Student: What surface does this 78-residue minibinder cover? Its target is a lipocalin-like domain-containing protein from a Marinimicrobia bacterium.

Target: MKKLLLFFVLGLLACQKEDDEDLSPFVGTWTVTEKGIYQAADCSGEIDDIEWRGMKGKGVTITLEINKDGTGTETITGPEPSVTTFLWYDVGITFCFGDNCSAYTMANNQQSFSVDRTVDPYCIDENYEVTGHESKRACELASTGNQWFPKECHKTKYKRKND

Starting binder: SIEAILARVPERVRERVREALERIRRETGSDRIDVRVRGPSPPRPDRPAGERYVRYLVIALDADGEAIDVTNVEVRVR

Modelled complex:
Amino acid sequence: MKKLLLFFVLGLLACQKEDDEDLSPFVGTWTVTEKGIYQAADCSGEIDDIEWRGMKGKGVTITLEINKDGTGTETITGPEPSVTTFLWYDVGITFCFGDNCSAYTMANNQQSFSVDRTVDPYCIDENYEVTGHESKRACELASTGNQWFPKECHKTKYKRKND
Amino acid sequence: SIEAILARVPERVRERVREALERIRRETGSDRIDVRVRGPSPPRPDRPAGERYVRYLVIALDADGEAIDVTNVEVRVR
């Protein structure tokens, strides 16, 4: 009786309930098809993708593997290859991987998605130290050696890799 | 010219940018090199939260102005 109870308990632990990841549209393998910086910080306008075009010219590819167990892998090929593991989840209109959480747009019958990531502005001095100035004018008026970096919005678009 | 490009780069990073510029010229054979400054790097999964970098993009261009090659010089912001 007690040994049968232990066996049933182990059997119940081996019986997996349906994971929410089985329902997530993000599970799968994705390749980057667009990467750049919006003209406007509100994530509008044309995309400046000069860097991405140069990377593609050198044979760079970026692949995202998103697994149903909440793990994922970013693989970069080309002259400076890398493999980076991360945790992921999605909540509402937000997709998170690593420390990055972003609004996403799923499109093309779940065959593509894009994320928009804003980056806060800052002012640095000639020693590459943050000054705390919160506007271009204040930053540049304080010293000619200061550099202002405005708020930016970055787009990355992924397309599902069909096997 | 290379010296004109380097004159517009902050002195603190000038030698690192020169090295990248000379490498990209050698590797691509292009005489058309551009240097662009980009703001904070997007956070990456393997970088601590709050780390920020200025990126100096060293870009080799073809005759049509299309990027042949891009090399980054990153400088950590403190």

Tutor: It covers a helical patch around target I50 and E51, strands bearing F149, and a loop around Y128. All structures and outcomes here are computed predictions, not measurements.

Student: Assume the binder mutations V54L and V70A are introduced. Is binding predicted to drop?

Tutor: Yes, it is predicted to drop. Binder V54 rests on target Y128 and F149, but leucine keeps only Y128, and the pose shifts. Position 70 still meets target E51 and G54. Leucine may fit poorly, though either mutation could be responsible.

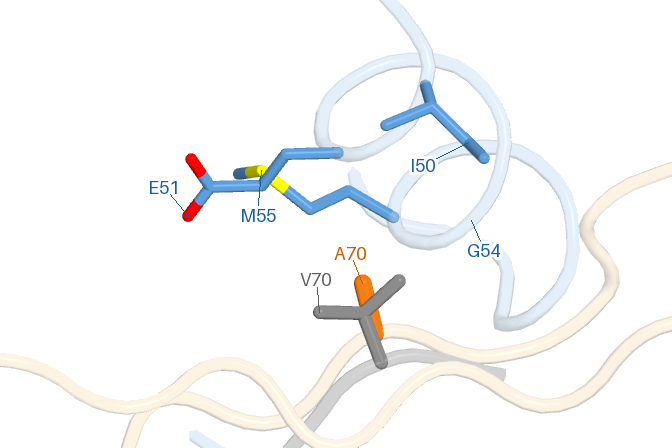
V70A beside target I50, E51, G54 and M55, with the old side chain gray, the new orange and the target blue. In every panel, a dashed line is a polar contact in that particular model; the text follows the consensus of the predictions, so the two can differ.

Student: Claim: the E66N, V77W mutant binds better than the baseline. Agree or disagree?

Tutor: Disagree; predicted binding is far worse. Binder E66 normally pairs with target R53, while V77 lies against target Y122 and I124. The mutant cannot be placed reliably, so lost charge and excess bulk are only possible explanations.

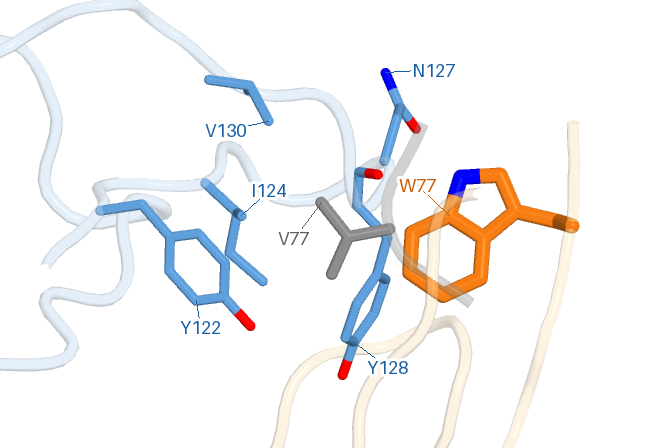
V77W laid onto the earlier pose, among target Y122, I124, Y128 and V130.

Student: True or false: G39W with L57R would boost affinity.

Tutor: False; computed affinity goes down. Tryptophan presses on target Y122, I124 and F149 where glycine makes little contact, and arginine adds a salt bridge to target E51. However, binder P40 loses target Y122 and binder P42 loses target H154, suggesting that bulk displaces the neighboring loop.

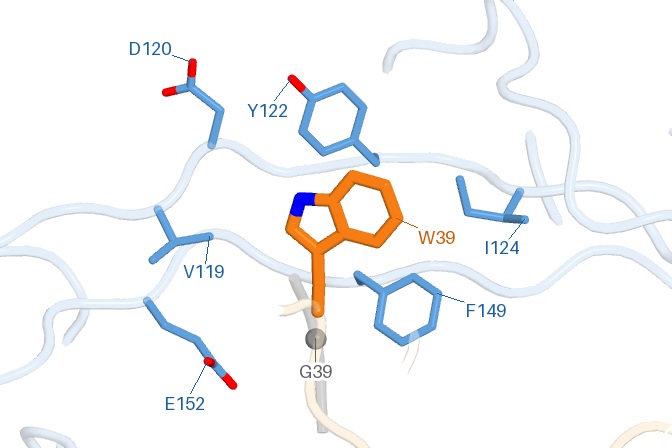
G39W among target Y122, I124, F149 and E152.

Student: If we swap in R38A and R47T, does the binder hold on any differently?

Tutor: Not really; the predicted hold is similar. Alanine gives up the salt bridge to target D48, which therefore seems dispensable. Binder R47 has no steady partner, and threonine only grazes target N100.

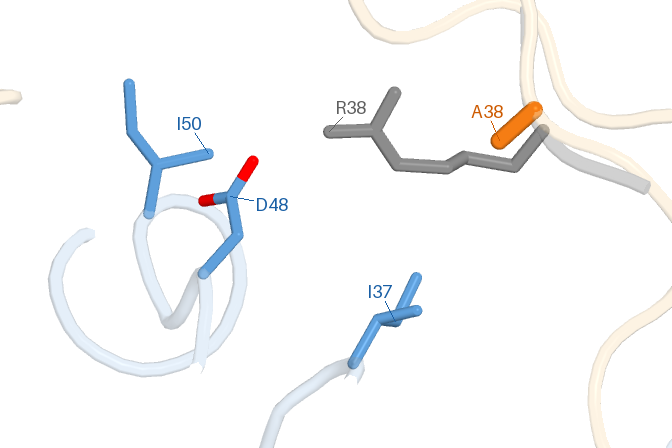
R38A near target I37, D48 and I50.

Student: Do A49M and A67E leave binding intact?

Tutor: No, they severely impair predicted binding, leaving no trustworthy pose. In the baseline, binder A49 hardly reaches target D99, while binder A67 sits on target I50. A carboxylate may be unwelcome against that hydrophobic side chain, but this pair cannot settle the blame.

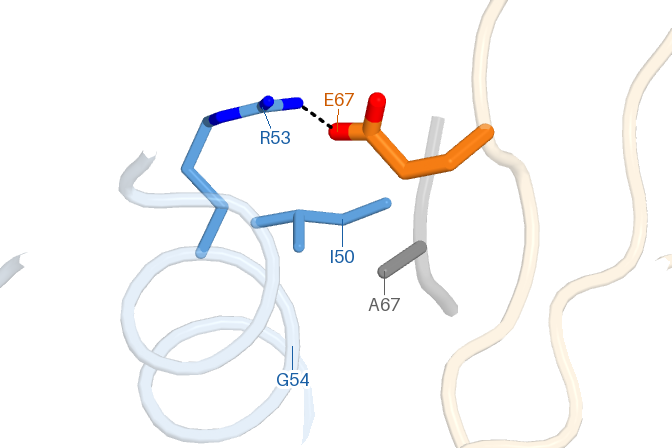
A67E with target I50, R53 and G54.

Student: Evaluate the effect of I59Y and A67P on affinity.

Tutor: Predicted affinity increases, and this becomes the baseline. Both positions keep touching target I50, and proline also reaches target R53 and G54. Binder R36 joins them on I50. Proline may stiffen its loop while covering more helix, although tyrosine's broad ring could contribute too.

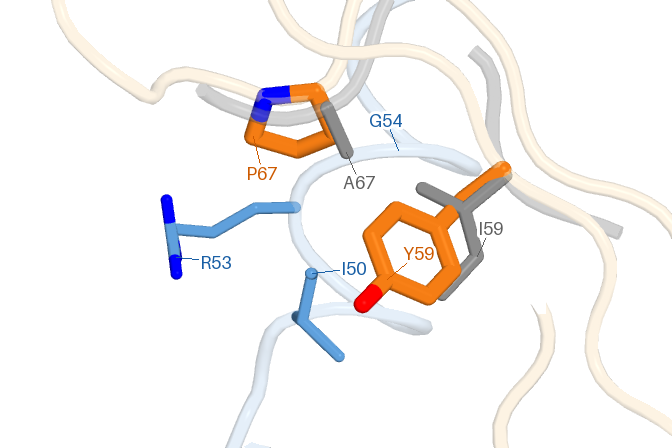
A67P and I59Y with target I50, R53 and G54.

Student: Assume we add R38Y and R52L. Is binding predicted to drop?

Tutor: No, it is predicted to rise, so both join the baseline. Position 38 stays on target I37 but loses its salt bridge to D48. Position 52 stays on target Y122 without its hydrogen bond. Uncharged side chains may suit those surfaces, but the contacts don't clearly explain the gain.

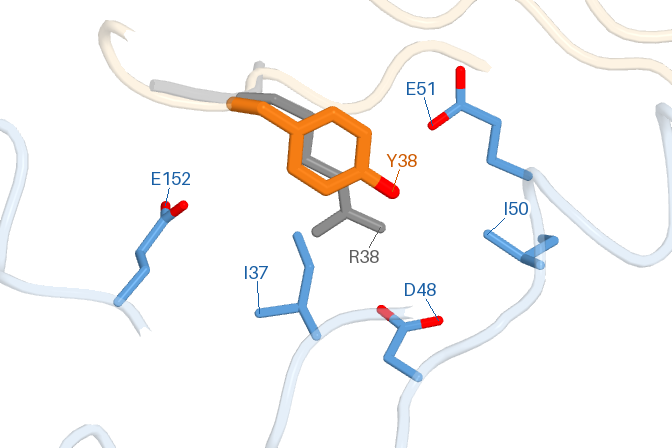
R38Y among target I37, D48, I50 and E51.

Student: Claim: the R44H, R78H mutant beats that baseline. Do you agree?

Tutor: I disagree; predicted binding is about equal, so neither is kept. Position 44 only skims the target either way. Position 78 bonds to target Y128 and V130 backbone to backbone, which histidine does too.

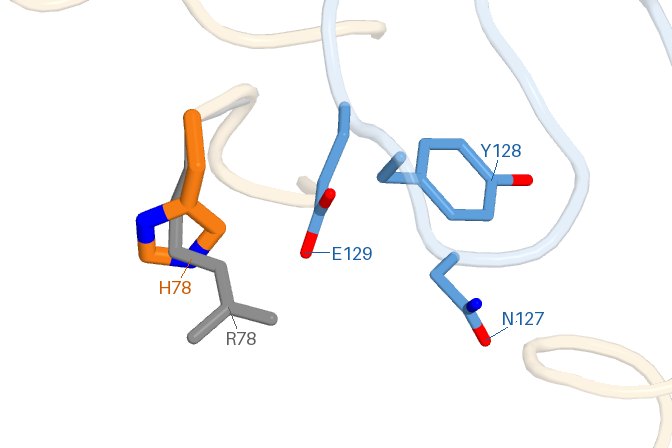
R78H beside target N127, Y128 and E129.

Student: True or false: V77Y alone would raise affinity.

Tutor: False; modelled affinity falls sharply. Valine now just brushes target I124, Y128 and V130. Tyrosine lies against these and Y122, but binder P40 loses I124 and binder L52 loses Y122. The ring probably crowds out its neighbors, so extra contact need not mean better fit.

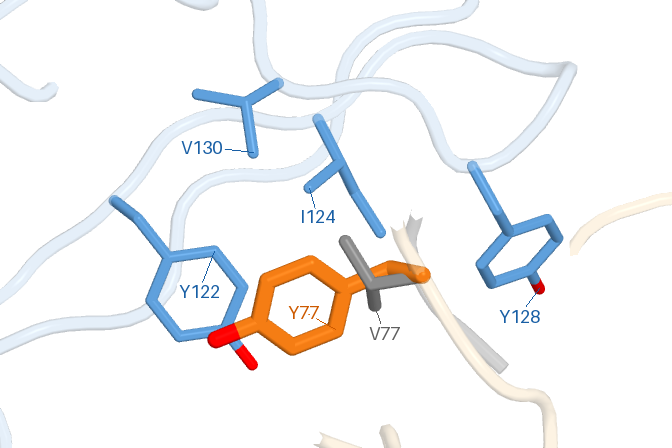
V77Y among target Y122, I124, Y128 and V130.

Student: If we swap in R36Y and G39H, does the hold change?

Tutor: Yes, it is predicted to loosen. Position 36 trades its salt bridge with target D48 for a hydrogen bond and leaves target I50. Histidine engages target F149, P150 and E152 more closely than glycine, while binder P40 loses target I124 and F149. As with tryptophan, a large residue at 39 may disturb the loop, though neither is tried alone.

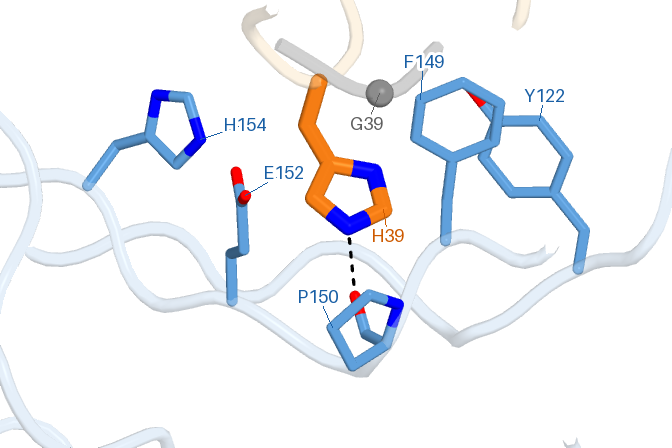
G39H near target F149, P150 and E152.

Student: Does binding survive Y38T with A49I?

Tutor: Yes, predicted binding is essentially untouched, and the baseline stays. Threonine keeps tyrosine's contact with target I37, and isoleucine firms up alanine's faint contact with target D99. Apparently position 38 needs no ring, hinting that R52L matters in the earlier gain.

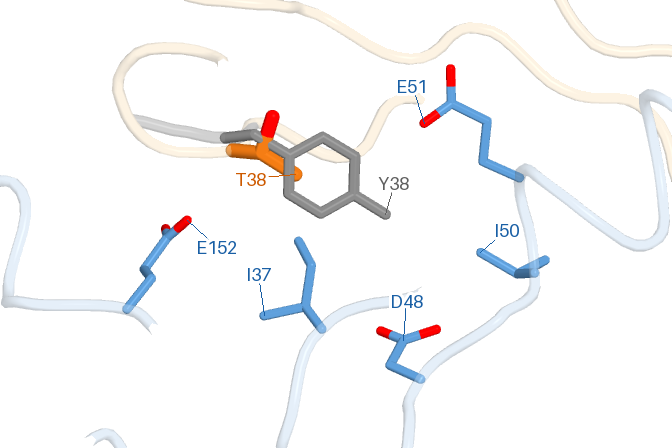
Y38T among target I37, D48, I50 and E51.

Student: Evaluate the effect of A49D on affinity.

Tutor: No discernible effect is predicted, so alanine stays. Aspartate puts a negative charge near target D99, which alanine scarcely touches. Like charges repel, but water may screen them at this loose contact.

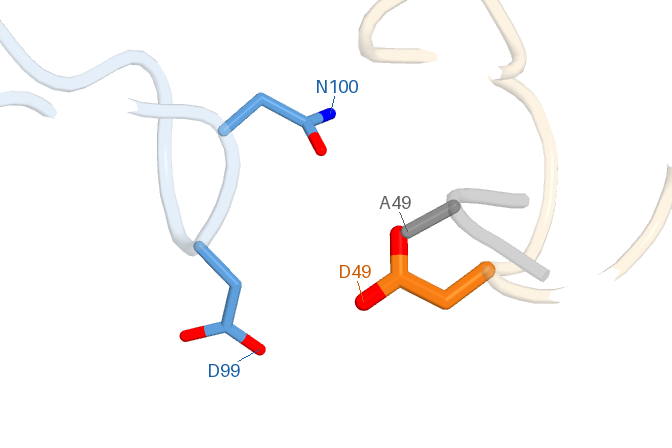
A49D beside target D99 and N100.

Student: Suppose D46N and P67R are introduced. Is binding expected to drop?

Tutor: Yes, a drop is predicted. Position 46 stays on target T84 and adds a hydrogen bond, but arginine abandons proline's seat on target I50, R53 and G54. Binder V70 also loses target M55. The lost helix packing seems the likelier cause.

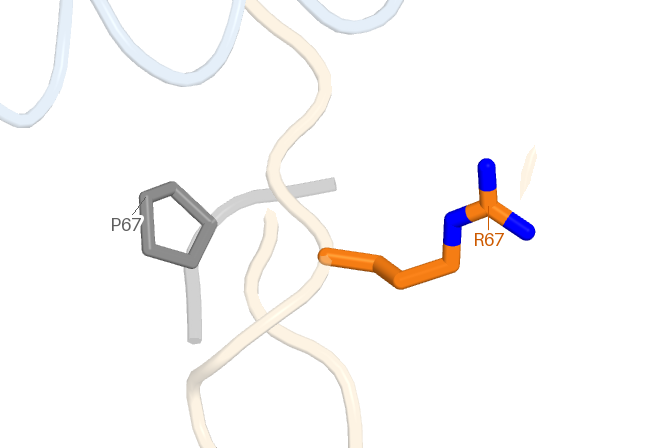
P67R, with the old binder laid onto the new pose and no target residue near enough to draw.

Student: Claim: the P40S mutant binds better than the baseline. Agree or disagree?

Tutor: Agree; it is predicted to bind better and becomes the baseline. Proline leans on target Y122, I124 and F149. Serine instead touches target V119 and hydrogen-bonds to Y122 and E152, with a backbone bond to E152 as well. Binder S41 and P43 also gain contact with target R117. Serine offers a hydroxyl and a backbone NH, both absent from proline, which plausibly satisfy these polar partners.

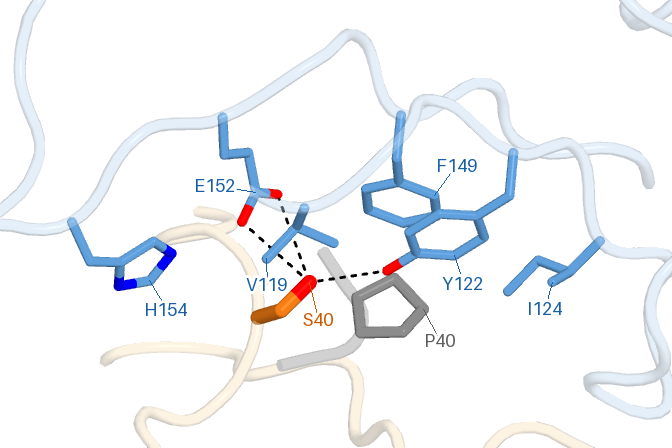
P40S among target V119, Y122, I124, F149 and E152.

Student: True or false: P43S with R44Y would boost affinity.

Tutor: False; predicted affinity stays level, and neither is kept. Serine retains target N100, adds F97 and replaces proline's packing on R117 with a hydrogen bond. Position 44 keeps its backbone bond to target N100. Binder S40 loses its backbone bond to target E152, perhaps offsetting any gain.

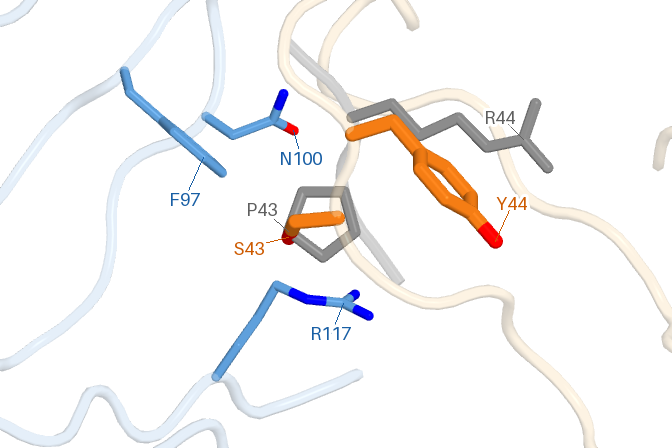
P43S and R44Y with target F97, N100 and R117.

Student: Which design is best overall?

Tutor: The one carrying R38Y, P40S, R52L, I59Y and A67P, predicted to bind far better than the start: SIEAILARVPERVRERVREALERIRRETGSDRIDVRVYGSSPPRPDRPAGELYVRYLVYALDADGEPIDVTNVEVRVR

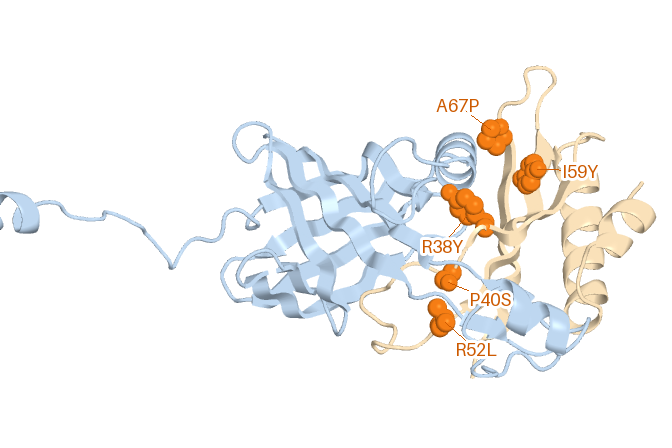
The final complex, target pale blue and binder pale orange, with side chains that differ from the start as orange spheres.

Student: What does this target want from a binder?

Tutor: The predictions favor compact proline at binder 67, alongside tyrosine at 59, covering target I50. Around target Y122 they favor a small hydrogen-bonding residue at binder 40 and probably leucine at 52. Binder V54 and Y56 cover target Y128, while binder R55, E66 and D69 pair with target E51, R53 and K58, though none is tested alone.

Binder 38, 44 and 78 appear tolerant, the latter two bonding through their backbones. The predictions favor keeping valine at 77 and, less certainly, glycine at 39 and valine at 54, avoiding extra bulk there and long charged side chains at 67.